# A nanobody against a heavy metal-associated domain protein

The surface this nanobody covers on a heavy metal-associated domain protein from Mobiluncus centres on a helix that carries acidic and nonpolar side chains side by side. The site extends over the preceding loop, a nearby strand and the edge of another helix.

Target sequence: MARVTLKLWGLTCDKCVQHVTEDLSELEGVDSVEITRGEDKSGTAVVTGAAIPADEVLIETVKGAGDYTVEAIERQ

Starting nanobody: QWQLVESGGGLVQAGGSLRLSCTASGFTLSEDNNAWYRQTAGNEREWVAFISDDGRPYYAKSVKGRFTISRDNAKNTVYLQMNSLKPEDTAVYYCATFEKTPGFPYIAHWGQGTPVTVSS

A model of the two together, with the target as the first chain:
């Protein structure tokens, strides 16, 4: 079970979190997504799955969900 | 040195199909992740499709079910099969490859682009 942590920016409300969570969860190879909002517009997404997509797919999926960006990625 | 060359663009009627090709020289496509992006005038490049070095494809929501990305490793070529084309698919299509280097942001290499026009 692989795990990737994304540091997100642009999360202004709970609806923002829902949109990003839905889009990331629809990716093949992703089993679960948990997003925790931090200070200001920050947030952390923990993505787990048997075959998590490449970082570029995760980045583009976040950008496609709205005015959000990925500021850092840690893959375990 | 290295090069990415797109081909296959052109004018097509809505509902039609096109196949885009992107051939690499100077490096091996299958060692990297490859993608197609598209761009309309005055807008940012929009991701279309991605194929990982292990061959797994991913698609933007707007093209899923209509477009298919594939790679022929023997020809060092990545393809985008575009079916059920719509006028909103009109754009310049770019092939990209992403170096598998540690670090963020990742380094992308781009082709010159091939224009696609879908008329209705």
């Amino acid at each position: 079970m692989a795990r990737v942590t994304l540091k997100l920016w642009g999360l202004t409300c709970d609806k923002c979190v829902q949109h990003v969570t839905e889009d990331l969860s629809e990716l093949e190879g992703v089993d679960s997504v948990e997003i925790t909002r931090g200070e200001d517009k920050s947030g952390t997404a923990v993505v787990t799955g048997a075959a998590i997509p490449a970082d570029e797919v995760l980045i583009e999926t976040v950008k496609g969900a709205g005015d959000y960006t990925v500021e850092a990625i840690e893959r375990q | 040195q290295w090069q990415l060359v797109e081909s296959g663009g052109g004018l097509v009627q809505a509902g039609g199909s096109l196949r885009l090709s992107c051939t690499a020289s100077g490096f091996t496509l299958s060692e990297d992740n490859n993608a197609w992006y598209r761009q309309t005038a005055g807008n940012e490049r929009e991701w279309v499709a991605f194929i990982s070095d292990d061959g797994r494809p991913y698609y933007a929501k707007s093209v899923k079910g209509r477009f298919t990305i594939s790679r022929d490793n023997a020809k060092n070529t990545v393809y985008l099969q575009m079916n059920s084309l719509k006028p909103e698919d009109t754009a310049v299509y770019y092939c990209a490859t992403f170096e598998k280097t540690p670090g963020f942001p990742y380094i992308a290499h781009w082709g010159q682009g091939t224009p696609v026009t879908v008329s209705s």

Numbering is sequential along each chain and follows no antibody scheme. All structures and binding changes are computed rather than measured, reflecting how a predictive model judges each variant's interface.

At the start, the binder's CDR2 lies over target A51, P53, A54, E56 and V57. Its CDR3 reaches target D55, E56, I59 and the stretch from V70 to I73. In the framework, Y37 and W47 meet target E60, and K61 forms a salt bridge with target D23. Each variant is made from the running best, initially this design.

## 1. F104H

Following F104H, the target is predicted to be bound about as well as by the running best. In CDR3, F104 rests against target I59 and V70 through I73, whereas histidine finds no stable partner. Binder P105 replaces Y106 against target D55 and E56, and binder N33 gains a hydrogen bond to that glutamate, perhaps compensating. The substitution is not kept.

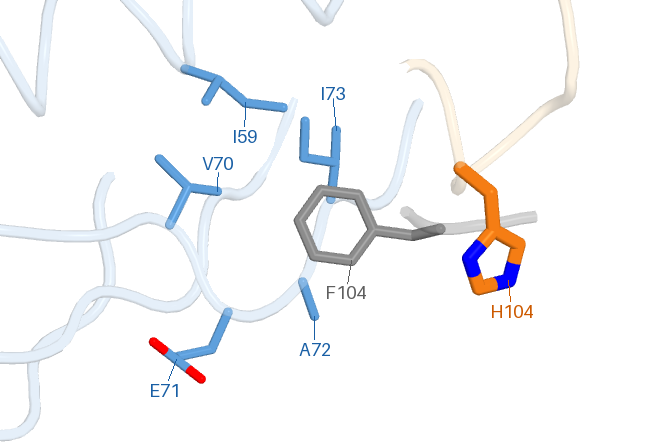
F104H beside target I59 and V70 through I73, with the old side chain gray, the new one orange and target residues blue. Here and below, any dashes link polar atoms that lie close in one sampled model; a bond that most other predictions lack is treated as absent in the text.

## 2. F50P+Y58R

F50P+Y58R sharply lowers predicted affinity. In CDR2, F50 covers target A54, E56 and V57, while Y58 lies against target P53 and V57. The variant cannot be placed reliably, plausibly because this largely nonpolar patch loses both aromatic partners.

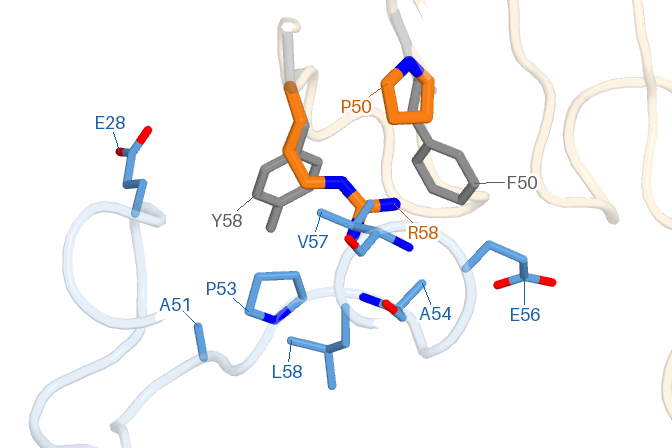
F50P+Y58R laid onto the earlier design's pose, near target E28, P53, A54, E56 and V57.

## 3. F50W

With F50W in place, modelled binding is far weaker than for the running best. Tryptophan preserves aromatic character but yields no dependable pose. Its larger ring system may not fit where phenylalanine meets target A54, E56 and V57.

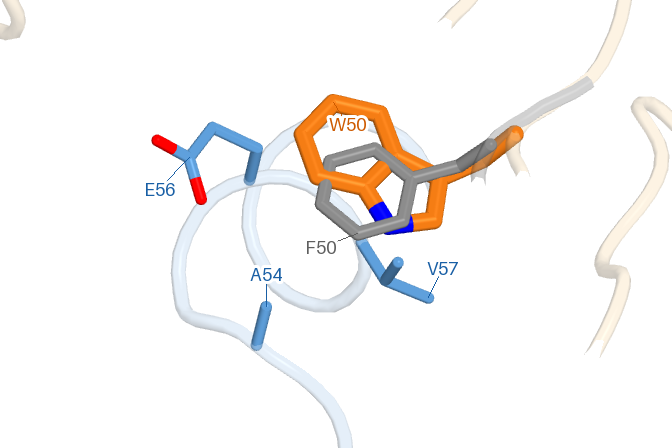
F50W beside target A54, E56 and V57.

## 4. F98S

F98S leaves the nanobody's expected binding about the same and is not retained. In CDR3, F98 leans on target E56, and serine keeps that contact while adding a hydrogen bond. Binder N33 and P105 also engage the helix, while Y106 releases target D55 and F104 releases target E71. These gains and losses may cancel.

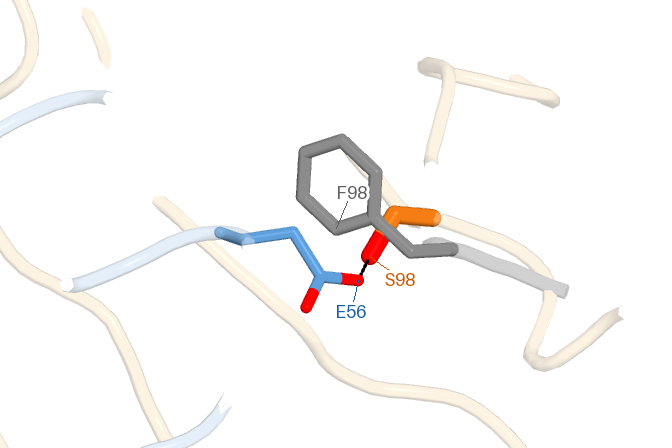
F98S beside target E56.

## 5. F50P

The F50P variant is a worse predicted binder than the running best. Its position on the target is uncertain, but proline removes the ring covering target A54, E56 and V57 and may distort the binder's strand. The loss is smaller than with F50P+Y58R, suggesting that Y58R adds harm in that pair.

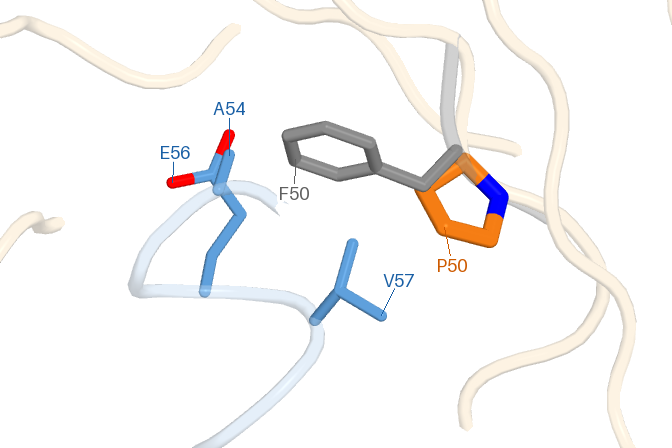
F50P beside target A54, E56 and V57.

## 6. N33E

The modelled interaction of the N33E variant loses much strength against the running best. In CDR1, N33 only grazes target A54 and E56. No reliable pose emerges for the variant, but a carboxylate so near target E56 would probably be repelled.

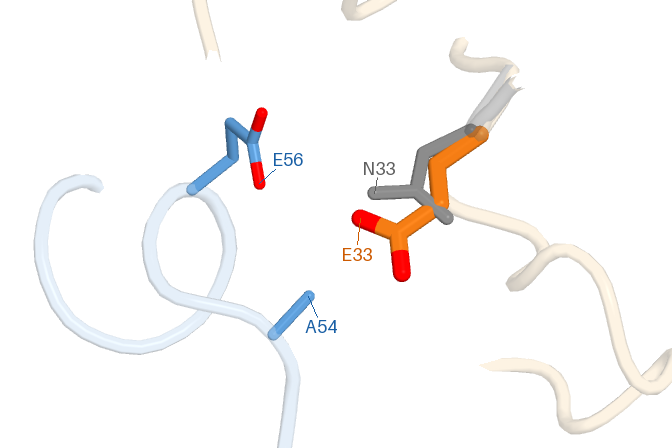
N33E laid onto the earlier design's pose, near target A54 and E56.

## 7. F98E

Following F98E, the target is predicted to be bound far worse than by the running best. An acid replaces the ring touching target E56, and the docking becomes uncertain. Since serine is tolerated here, charge repulsion is a likelier cause than loss of the ring.

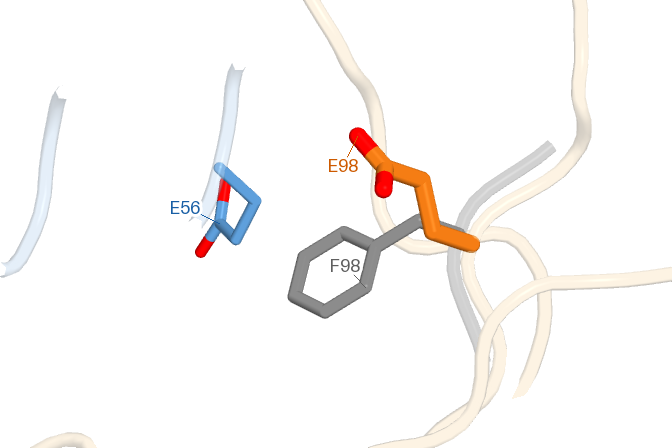
F98E beside target E56.

## 8. F50M+Y58I

F50M+Y58I greatly lowers computed affinity. Both CDR2 replacements are hydrophobic, yet the variant finds no convincing fit where the original rings cover target P53, A54, E56 and V57. Shape therefore seems to matter, although neither substitution can be blamed individually.

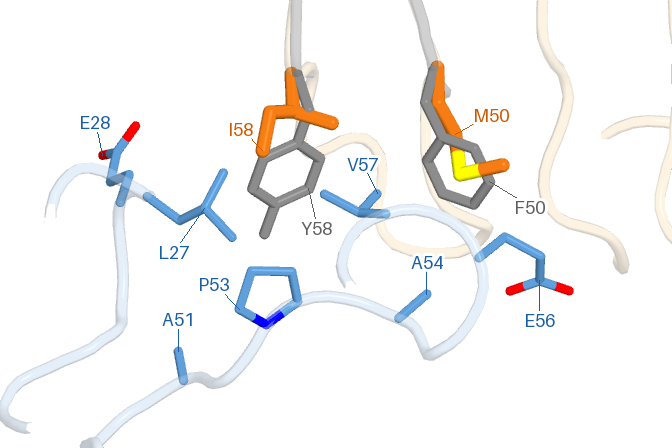
F50M+Y58I laid onto the earlier design's pose, near target L27, E28, P53, A54, E56 and V57.

## 9. R56F+F104K

With R56F+F104K in place, predicted binding is weaker than for the running best. In CDR2, R56 donates a hydrogen bond to the backbone of target A51, which a phenylalanine side chain cannot do. Lysine introduces charge where binder F104 covers target I59 and the nearby strand. Either change could contribute, and the new contacts are unresolved.

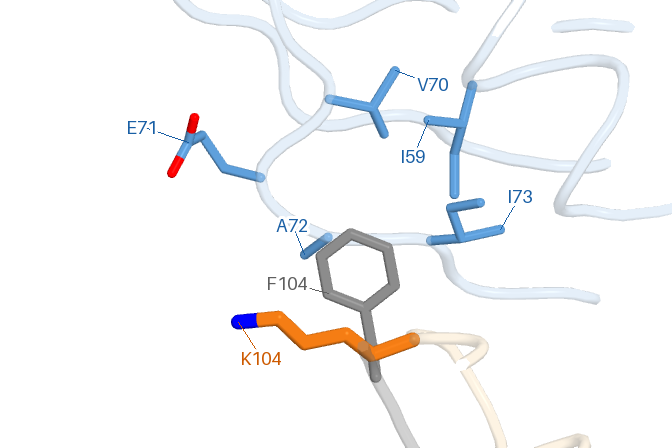
F104K beside target I59 and V70 through I73.

## 10. F98Y

F98Y is expected to make the nanobody bind better, and this variant becomes the running best. Tyrosine lies against target E56 as phenylalanine does. Binder N33 gains a hydrogen bond to that glutamate, and P105 takes over from Y106 against target D55 and E56.

The same rearrangement accompanies F104H without benefit, so the contacts alone do not explain the gain. A ring with a polar tip may simply suit these acidic surroundings.

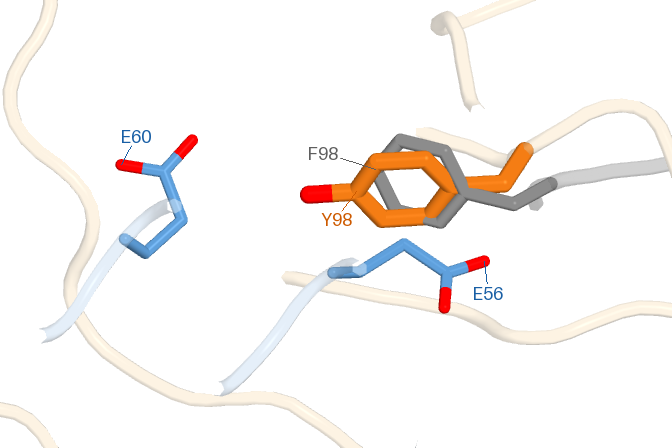
F98Y beside target E56 and E60.

## 11. R56S+Y98L

The R56S+Y98L variant is a far worse predicted binder than the running best, and its placement is unreliable. Binder R56 now only brushes target A51, while Y98 presses against target E56. Leucine, neither aromatic nor polar, may be a poor partner for that glutamate, but its effect is not separated from that of R56S.

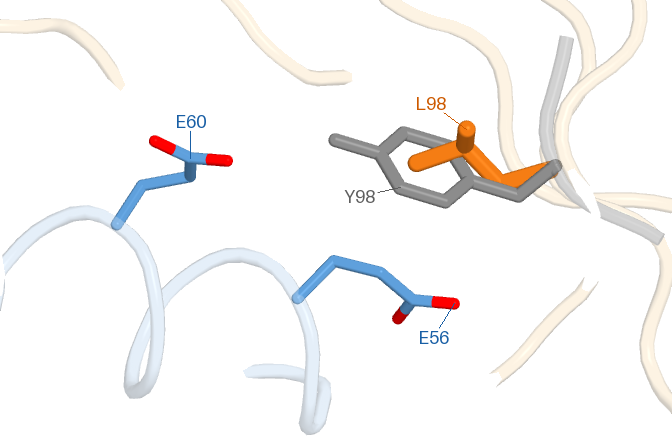
Y98L beside target E56 and E60.

## 12. P105S

The computed interaction of the P105S variant weakens greatly against the running best. In CDR3, P105 sits against target D55, E56 and I59, whereas serine gives no trustworthy pose. Proline probably supplies both a compact nonpolar surface and a restraint on the loop's shape.

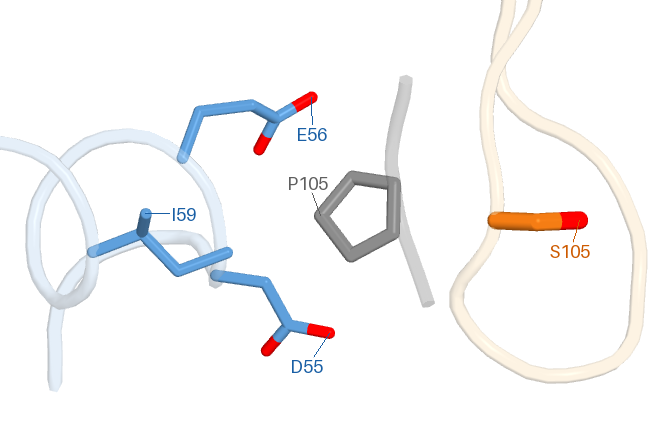
P105S beside target D55, E56 and I59.

## 13. F50R+R56V

Following F50R+R56V, the target is expected to be bound far worse than by the running best. Valine replaces an arginine in only marginal contact with target A51, while the new arginine replaces the ring over target A54, E56 and V57. Burying charge on this partly nonpolar patch may be costly, though the geometry is uncertain and either substitution could contribute.

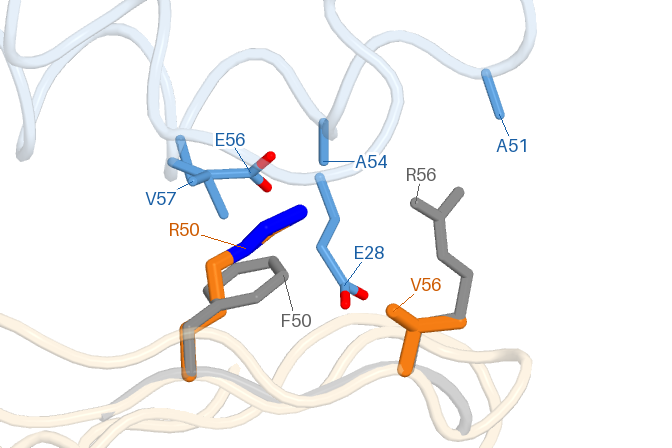
F50R+R56V laid onto the earlier design's pose, near target E28, A51, A54, E56 and V57.

## 14. N33G+F104H

N33G+F104H lowers predicted affinity and leaves the pose undetermined. Glycine removes the side chain that hydrogen-bonds to target E56, and histidine replaces the ring on target I59 and the strand. F104H alone is neutral in the starting design, which points toward N33G, although the background now includes Y98.

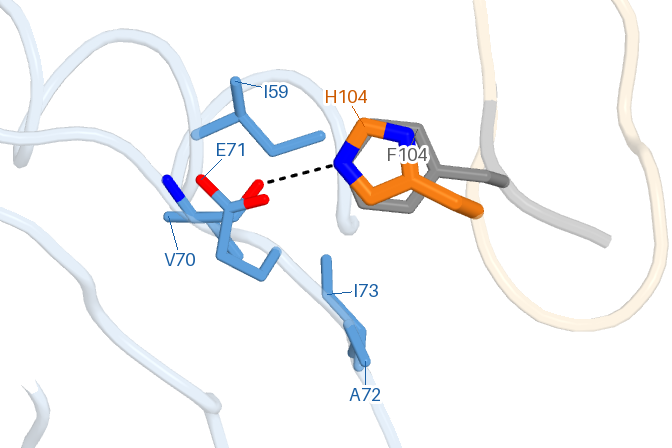
F104H beside target I59 and V70 through I73.

## 15. Y98R

With Y98R in place, modelled binding is far weaker than for the running best. Arginine could in principle pair with target E56, where tyrosine rests, but no well-defined complex results. Both charged residues tried at this position fare badly, suggesting that the space suits neutral side chains better than long, charged ones.

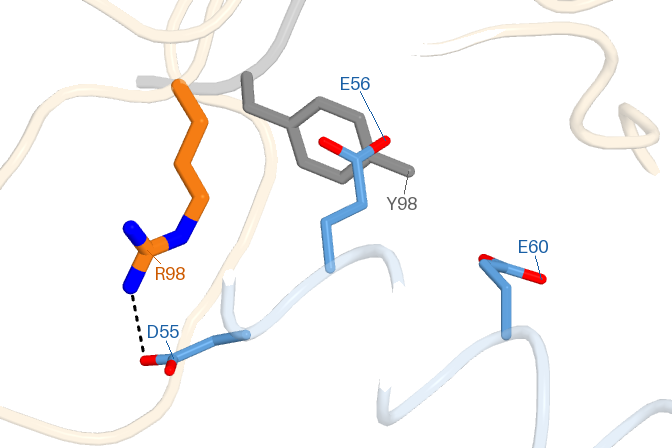
Y98R beside target D55, E56 and E60.

## 16. F50I+F104Y

F50I+F104Y is predicted to make the nanobody bind better, and both substitutions join F98Y in the running best. Binder I50 keeps contact with target E56 and V57 but gives up A54. Binder Y104 stays against target I59 and V70, exchanging contacts with target E71 through I73 for a hydrogen bond to the V70 backbone.

That bond may anchor CDR3, and compact isoleucine may fit the helix well, but the credit belongs to the pair.

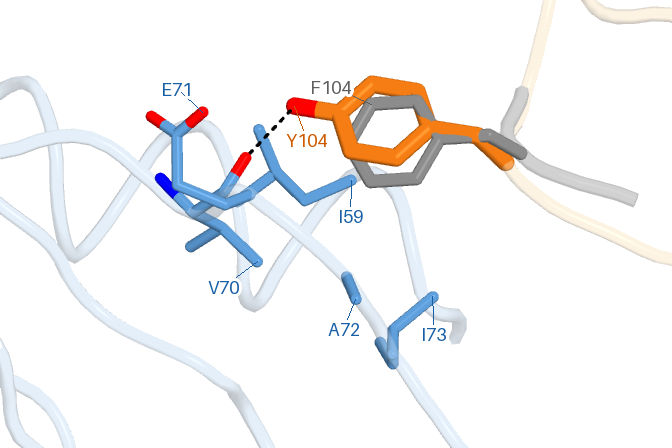
F104Y beside target I59 and V70 through I73.

## 17. S52L

The modelled interaction of the S52L variant gains greatly in strength over the running best, and the substitution is kept. In CDR2, S52 has no lasting contact with the target, whereas leucine reaches target P53. Binder Y58 also gains contact with target E28, while N33 loses its packing against target E56 but keeps the hydrogen bond. Covering the nonpolar proline ring plausibly accounts for the gain.

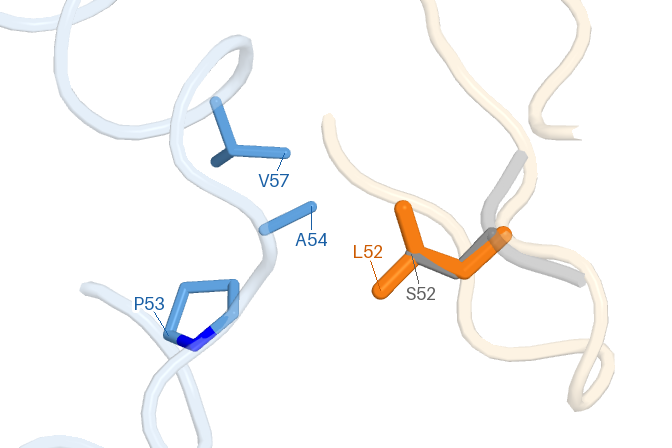
S52L beside target P53, A54 and V57.

## What this target wants from a binder

The best design overall carries F50I+S52L+F98Y+F104Y. It is predicted to bind far better than the start, with a confidently modelled interface.

Final nanobody: QWQLVESGGGLVQAGGSLRLSCTASGFTLSEDNNAWYRQTAGNEREWVAIILDDGRPYYAKSVKGRFTISRDNAKNTVYLQMNSLKPEDTAVYYCATYEKTPGYPYIAHWGQGTPVTVSS

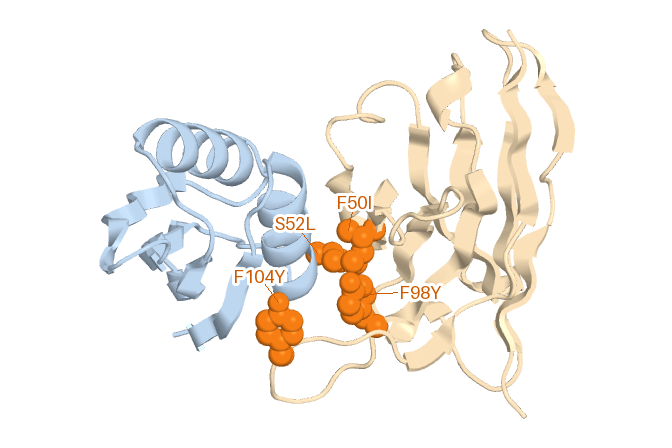
The whole final complex, with the target pale blue, the binder pale orange and side chains that differ from the start as orange spheres.

Although the central helix is acidic, the predictions favor neutral, well-fitted partners around target E56. These are a hydrogen-bonding asparagine at binder position 33, tyrosine at 98 and proline at 105. In CDR2, they favor moderately sized hydrophobic side chains over target V57 and P53, with isoleucine or phenylalanine at 50 and leucine at 52. Binder Y58 extends this cover to target L27 and E28.

The favored design also makes polar contacts around this centre. Binder R56, Y58 and Y104 hydrogen-bond to the backbone of target A51, E28 and V70, respectively. Framework Y37 and W47 hold target E60, and K61 pairs with target D23, although no variant tests these framework positions.

The predictions argue against glutamate at binder position 33 or 98, arginine at 98, tryptophan or proline at 50, and serine at 105. Overall, they favor snug, uncharged packing at the centre of the site, with charged side chains kept to its rim.